Mutations in a minibinder against a LysR family transcriptional regulator

The target is a LysR family transcriptional regulator from Bacillales.

Target sequence: MNKSQIELIVRISETGSFTKAGEELHMTQPAVSRAVANIETELGTKLIKRDKKNGLSFTDIGERILITFRKILSELQKVDELIAAEQGLEIGKVHIGAYRTACTRFIPKIIRTMESQYPGVEIKLSEGSVDQVKEWLRSKSIDVGIIIPPDK

Starting binder sequence: MTELERELMKEPHGRPLFHIQDLTFEVAQEVAEAEAAAAGDEDEDNSFRLVVYIQTPEGPPLVYERRIGN

Co-folded model of the target and the binder:
């Protein structure tokens, strides 16, 4: 099993669609479907189930494996960051999950500061509820979480 | 930041060099502190609590919390 296979499974979880994951990874939908089947055969288990009514979802074991796959991709990104840092470059990718109000008030300022100080860093932003941000933290799908809980 | 301050920050107390997630966390903290300072001058009853998490490999996320406003 290799990085490209892990990236495919994670991208499918992010897009909810074989077609969209394929577009982002420059693969046709039939190629995506074959690659998923090959991965599942290698692992000896189903990761993804398709339902005509409910669309694409992950099996219970697939959801647990996704967490581990995201950790693997994060560790591989750290290698790229270490190589860049030895060359005096600060590059990398960071995924921020933020509550709606934080997105309007703080996120623009954070992004502006990051772009000024660390222009080589790519920022991905997901907006969600407080509960969604907490779930993204638990599932290892975001790197930084920003919320404004109800005032006490 | 002076050239001396940059040199001192390159090897802070034996810690490893930057990780992009840690840099983002520090920037978020700095933005939060600047907003807190600005809001305190307004003296309005619209304070709120900002919470920033940074993911860890195995354990719970690290947490930074700052009240913005009075």
């Amino acid at each position: 099993m290799n990085k490209s296979q892990i990236e495919l499974i994670v991208r499918i979880s992010e897009t909810g669609s074989f077609t969209k994951a394929g577009e982002e990874l420059h693969m046709t939908q039939p190629a995506v479907s074959r690659a998923v089947a090959n991965i599942e055969t290698e692992l000896g288990t189903k990761l993804i189930k398709r339902d005509k009514k409910n669309g694409l979802s992950f099996t219970d074991i697939g959801e647990r494996i996704l967490i581990t796959f995201r950790k693997i991709l994060s560790e591989l990104q750290k290698v790229d960051e270490l190589i860049a840092a030895e060359q005096g470059l600060e590059i990398g990718k960071v995924h921020i999950g933020a509550y709606r109000t934080a997105c309007t008030r703080f996120i623009p300022k954070i992004i502006r500061t990051m772009e000024s100080q660390y222009p080589g860093v790519e920022i991905k932003l997901s907006e969600g509820s407080v509960d969604q941000v907490k779930e993204w933290l638990r599932s290892k799908s975001i790197d930084v979480g920003i919320i404004i809980p109800p005032d006490k | 930041m002076t050239e001396l301050e940059r040199e001192l920050m390159k090897e802070p107390h034996g810690r490893p060099l930057f990780h992009i997630q840690d840099l983002t966390f520090e920037v978020a903290q700095e933005v939060a502190e600047a907003e807190a300072a600005a809001a305190g001058d307004e003296d309005e009853d619209n304070s709120f609590r900002l919470v920033v998490y940074i993911q860890t490999p195995e354990g719970p996320p690290l947490v930074y919390e700052r009240r913005i406003g009075n």

All structures and effects described here are computed predictions, with no experimental confirmation.

The first step changes binder glutamate 58 to aspartate, which would seem to leave predicted affinity where it is in the starting design, the initial reference. Either loop residue forms a salt bridge with target Lys71, so a shorter acid apparently serves as well. The reference changes only when a mutation improves on it, so Glu58 stays.

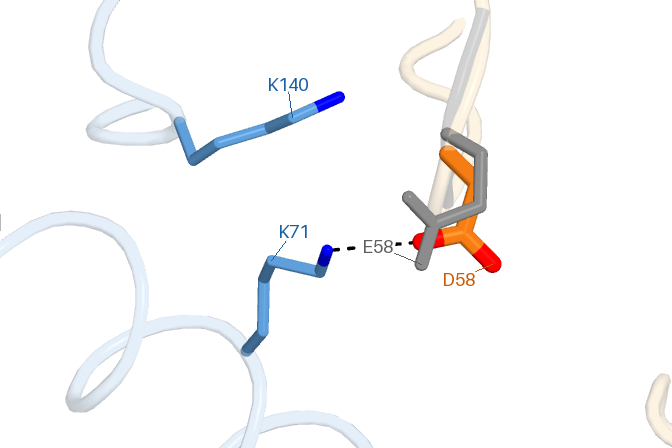
Glutamate 58 to aspartate near target Lys71 and Lys140, with the old side chain gray, the new one orange and target residues blue. Only one of the repeated predictions is pictured each time, with dashes for its possible hydrogen bonds; a bond that most other predictions lack is treated as absent in the text.

Changing phenylalanine 48 to lysine appears to impair predicted binding. On the binder's first strand, Phe48 rests against target Arg105, Phe106 and Ile148. Lysine keeps Ile148 but trades the others for target Asp151, which loses its salt bridge to binder Arg67. An aromatic ring probably suits this patch better than a positive charge beside Arg105.

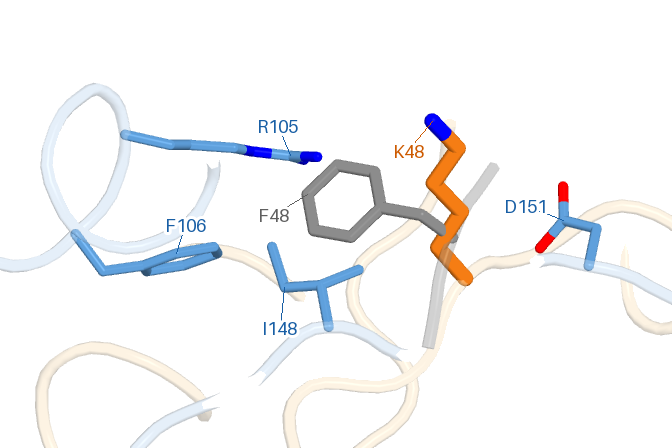
Phenylalanine 48 to lysine, with target Arg105, Phe106, Ile148 and Asp151.

With tyrosine 53 changed to lysine, the binder is predicted to bind less tightly. Tyr53, on the same strand, lies against target Leu137, Gly145 and Ile147. Lysine retains the backbone hydrogen bond to Gly145 but packs only against Leu137, suggesting that the ring's broad nonpolar surface adds something that backbone pairing cannot.

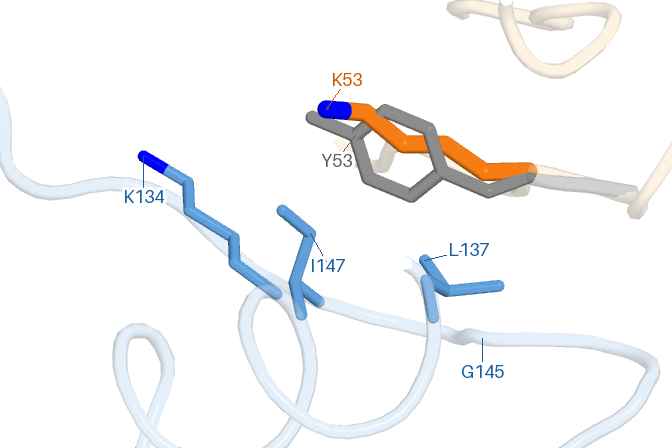
Tyrosine 53 to lysine, with target Lys134, Leu137, Gly145 and Ile147.

The glutamate 35 to tryptophan variant behaves as a compromised binder in the prediction. Glu35, on the binder's second helix, forms salt bridges with target Arg105 and Lys109. Tryptophan keeps only the contact with target Phe106, and the binder shifts. The added bulk apparently does not make up for the lost charge pairing.

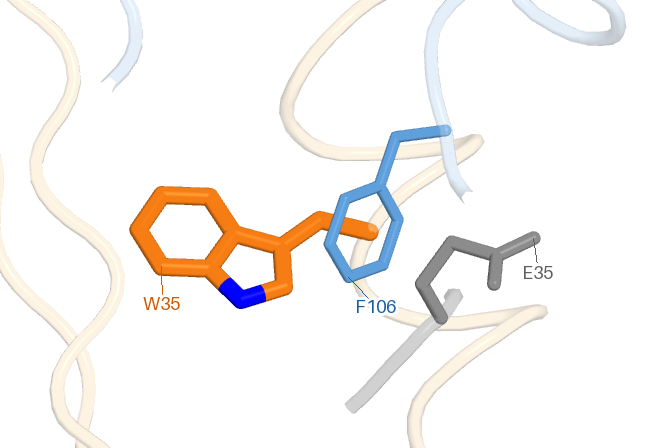
Glutamate 35 to tryptophan beside target Phe106, with the old binder laid onto the new pose.

It would seem that changing alanine 28 to arginine leaves predicted affinity far lower. Ala28 tucks against target Ile110 from the second helix, whereas arginine finds no lasting partner. The binder moves, and its Ile20 leaves target Glu81 and Ile91. A long, charged side chain probably cannot fit this close nonpolar contact.

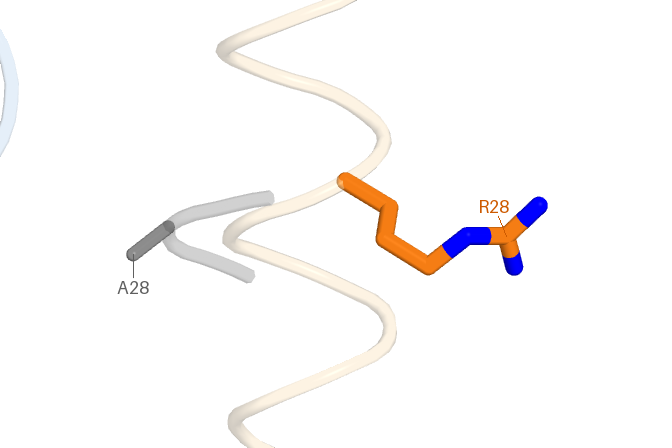
Alanine 28 to arginine, with the old binder laid onto the new pose.

Changing alanine 28 to aspartate appears to impair predicted binding severely. The binder can no longer be placed reliably on the target, so there are no new contacts to interpret. Since both charges fare badly, the spot facing target Ile110 likely needs something small and nonpolar.

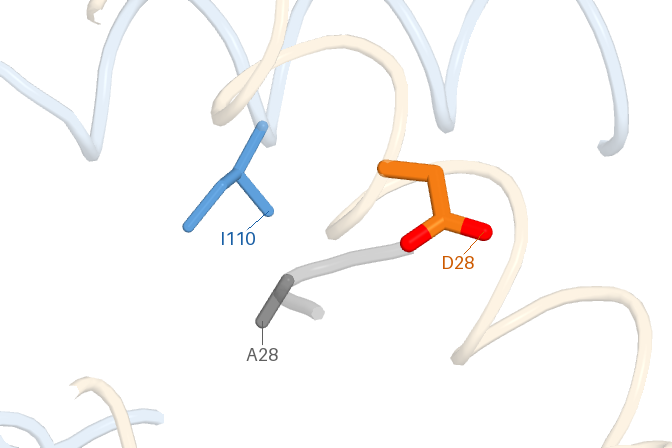
Alanine 28 to aspartate beside target Ile110, with the variant laid onto the reference pose.

With phenylalanine 18 changed to valine, the binder is predicted to bind about as tightly. Neither side chain makes a persistent target contact from this position on the second helix, which may be why the ring is dispensable.

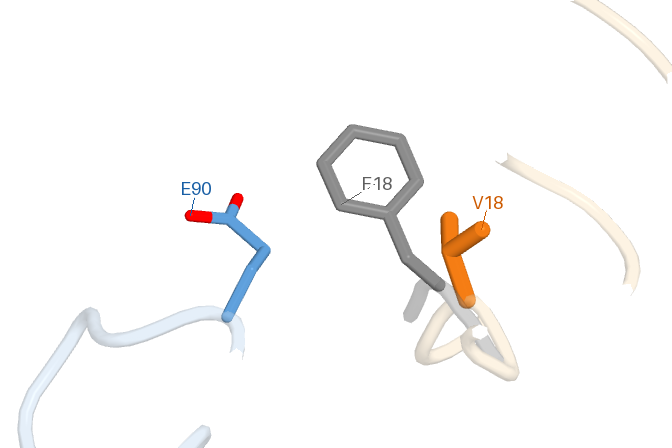
Phenylalanine 18 to valine, with target Glu90.

The proline 61 to tyrosine variant is modelled as a weaker binder. Pro61 touches target Leu137 from a loop, while tyrosine has no stable contact. Binder Pro60 takes over at Leu137, but the salt bridge from binder Glu58 to target Lys71 disappears. Proline's rigidity may help hold this loop in shape.

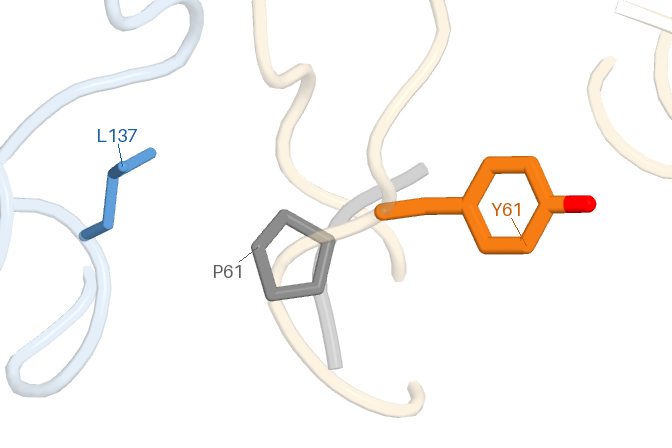
Proline 61 to tyrosine, with target Leu137.

It would seem that changing glutamate 26 to glutamine leaves predicted affinity higher. Neither residue, on the second helix, holds a contact with the target, but the binder settles into a different pose. Its Pro12 now meets target Glu81 and Leu82, and its Pro16 meets target Tyr118. Meanwhile binder His19 leaves target Lys78, and binder Ile20 leaves target Glu81 and Ile91. Removing the charge may favor this arrangement, though the contacts do not show why. This variant becomes the reference.

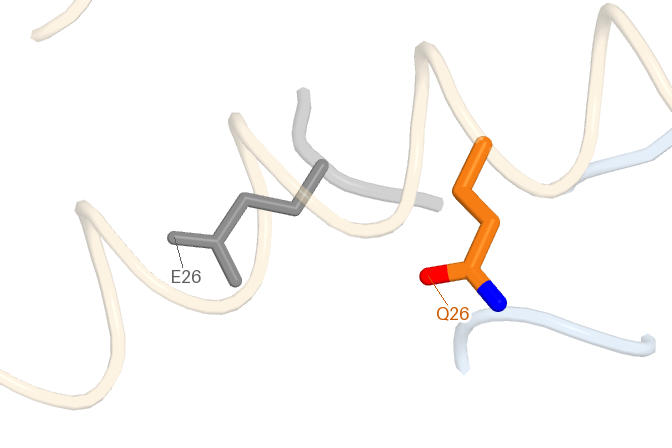
Glutamate 26 to glutamine, with the old binder laid onto the new pose.

On the new reference, changing histidine 19 to tyrosine appears to have no real effect on predicted binding. Both helix residues lie against target Met114 and Tyr118. Tyrosine gives up a hydrogen bond to Tyr118 and reaches target Gln117, possibly an even trade.

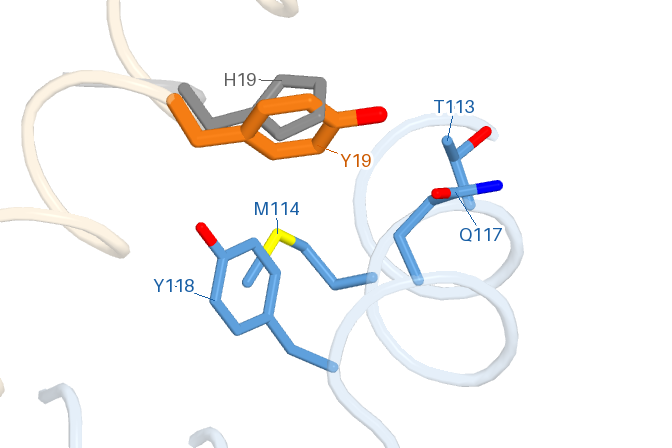
Histidine 19 to tyrosine, with target Thr113, Met114, Gln117 and Tyr118.

With arginine 15 changed to tryptophan, the binder is expected to bind just as tightly. Arg15, on the second helix, only grazes target Glu90 and Tyr118. Tryptophan packs against both, but binder Pro16 loses its own contact with Tyr118, perhaps cancelling the gain.

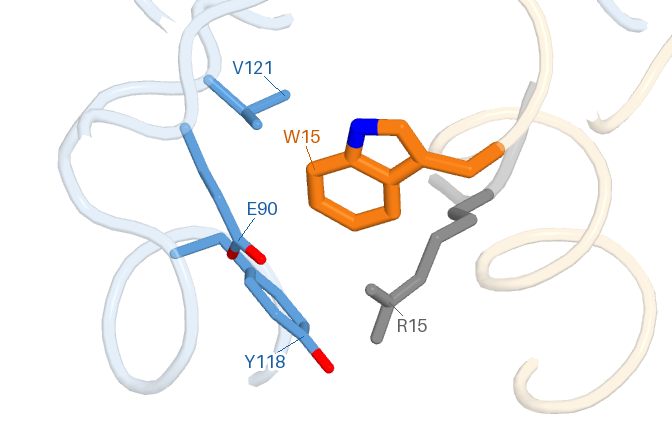
Arginine 15 to tryptophan, with target Glu90, Tyr118 and Val121.

The proline 12 to phenylalanine variant behaves as the reference's equal in the prediction. Early in the second helix, proline touches target Glu81 and Leu82, whereas phenylalanine touches target Glu90. The larger residue seems to relocate the contact without improving it.

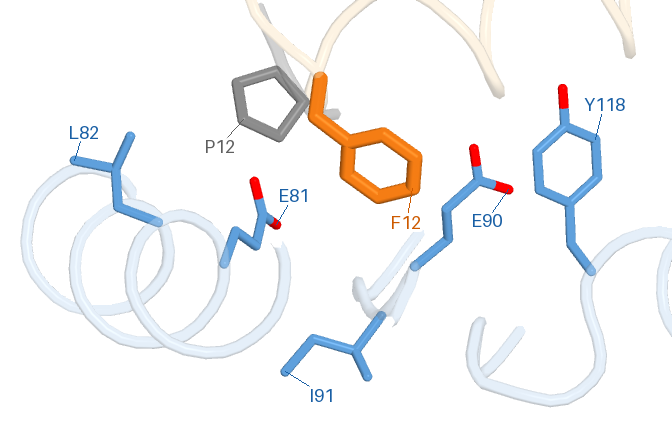
Proline 12 to phenylalanine, with target Glu81, Leu82 and Glu90.

It would seem that changing isoleucine 20 to leucine leaves computed affinity where it was. Ile20 points from the helix into a hydrophobic patch of target Ile96, Met114 and Val144. Leucine loses Val144 but keeps the rest, which is apparently enough.

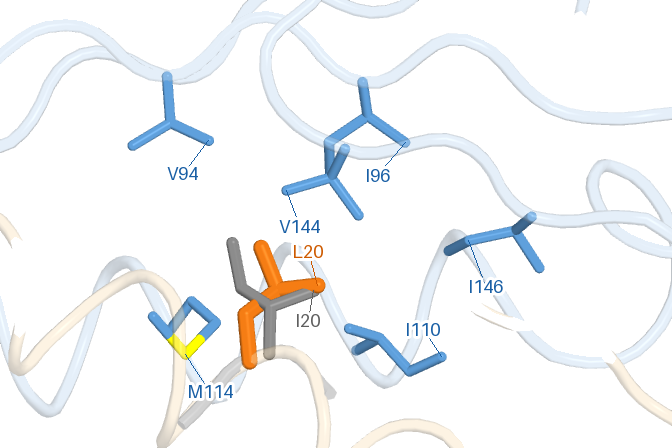
Isoleucine 20 to leucine, with target Ile96, Met114 and Val144.

Changing valine 52 to isoleucine appears to make no difference to modelled binding. Both strand residues merely brush target Val144, Gly145 and Ile146, so the extra carbon seems to find nothing more to grip.

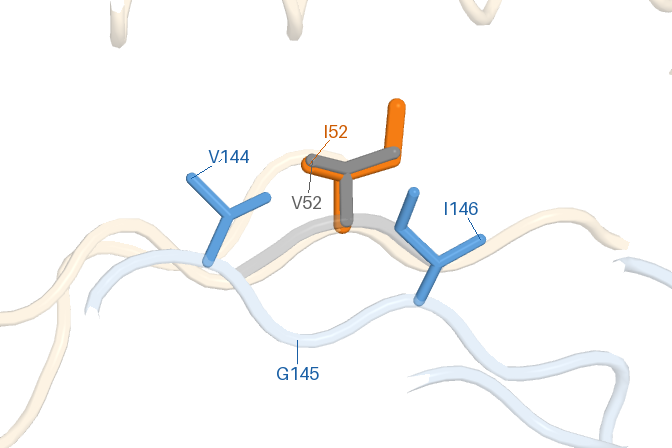
Valine 52 to isoleucine, with target Val144, Gly145 and Ile146.

With leucine 50 changed to arginine, the binder is predicted to bind far less tightly. Leu50 sits against target Phe106 from the first strand, and the arginine variant has no dependable bound position. The cost of burying a charge against this aromatic surface is a likely cause.

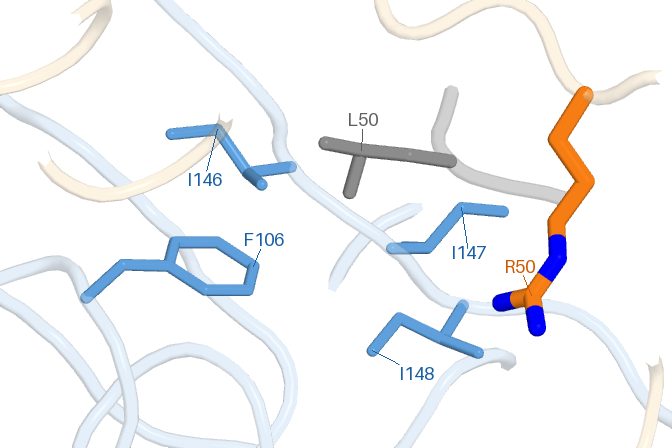
Leucine 50 to arginine near target Phe106, Ile146, Ile147 and Ile148, with the variant laid onto the reference pose.

The proline 16 to arginine variant behaves as an improved binder in the prediction. Pro16, on the second helix, touches only target Tyr118. Arginine keeps that contact, adds target Val121 and forms salt bridges with target Glu81 and Glu90. Elsewhere, binder His13 gains a hydrogen bond to target Asp143, while binder Pro12 leaves target Glu81 and Leu82. Arginine probably suits the site because its stem can lie along nonpolar groups while its tip reaches the acids. This variant, which also carries Gln26, becomes the reference.

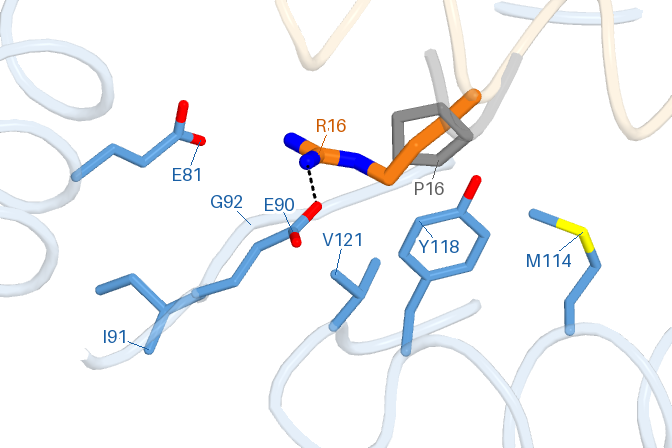
Proline 16 to arginine, with target Glu81, Glu90, Tyr118 and Val121.

It would seem that the next step, threonine 56 to glutamate, leaves predicted affinity unchanged. This loop position hydrogen bonds to target Lys140 through its backbone in both designs, so the side chain probably matters little.

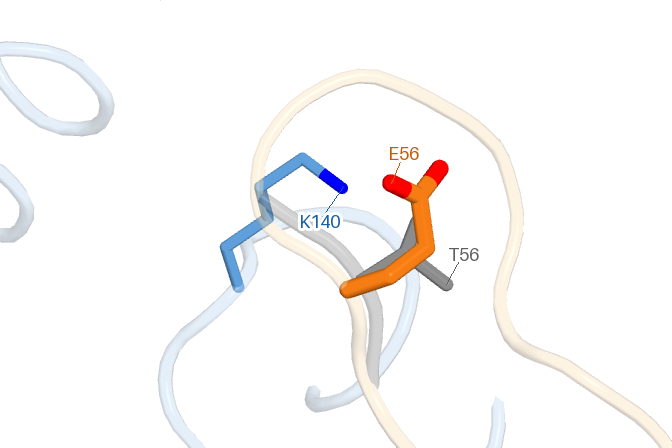
Threonine 56 to glutamate, with target Lys140.

Changing valine 51 to isoleucine appears to have no appreciable effect on computed binding. Both pair their backbone with target Ile147 and lie against it and target Pro149. These similarly branched side chains both suit a strand and seem interchangeable here.

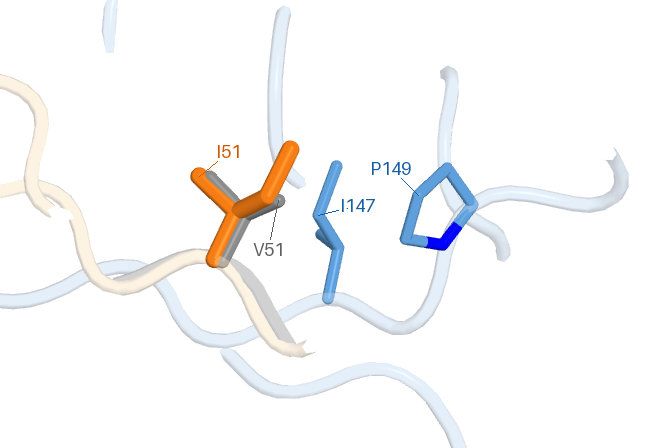
Valine 51 to isoleucine, with target Ile147 and Pro149.

With isoleucine 20 changed to valine, the binder is predicted to hold the target about as tightly. Valine keeps target Met114 and Val144 but no longer reaches target Ile96. Together with the leucine result, this suggests that the patch accepts several aliphatic shapes.

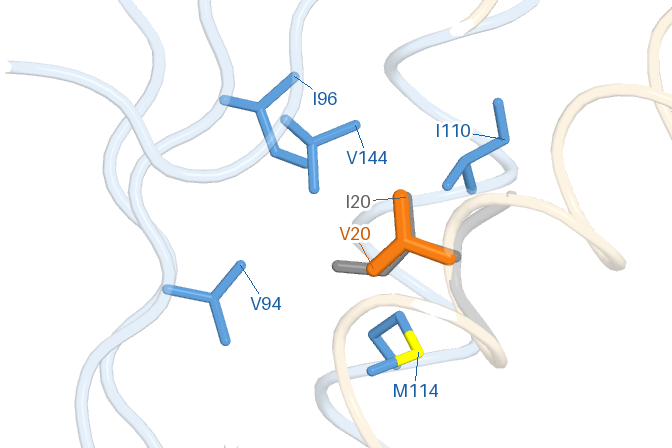
Isoleucine 20 to valine, with target Ile96, Met114 and Val144.

The best design carries two mutations, glutamate 26 to glutamine and proline 16 to arginine. It is predicted to bind far better than the starting design, and its interface is modelled with confidence.

Final binder sequence: MTELERELMKEPHGRRLFHIQDLTFQVAQEVAEAEAAAAGDEDEDNSFRLVVYIQTPEGPPLVYERRIGN

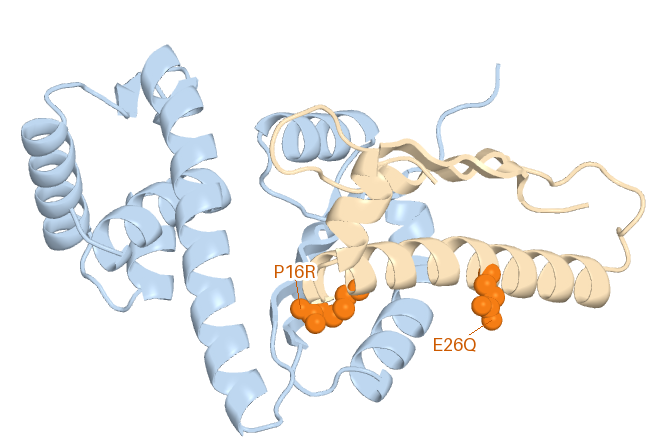
The final complex, with the target pale blue, the binder pale orange and the side chains that differ from the start as orange spheres.

The predictions favor a binder that pairs a strand with the target's backbone and lays a helix over the neighboring hydrophobic surface. Binder Val51, Tyr53 and Gln55 make backbone hydrogen bonds to target Ile147, Gly145 and Asp143, respectively. Along the binder's strand, aromatic rings at positions 48 and 53 are preferred to lysine, and leucine at 50 is strongly preferred to arginine. In the following loop, proline at 61 does better than tyrosine, and either acid at 58 can pair with target Lys71.

On the binder's helix, the predictions favor a small nonpolar residue at 28 and accept isoleucine, leucine or valine at 20. Charges do well where they meet opposite ones, as binder Arg16 does with target Glu81 and Glu90, and binder Glu35 with target Arg105. Neutral glutamine is preferred to glutamate at binder position 26, despite making no steady contact. Larger side chains at binder positions 12, 15, 19, 51 and 52 bring no predicted gain. The changes most to be avoided are charged residues at binder positions 28 and 50, which face the nonpolar surface around target Phe106 and Ile110.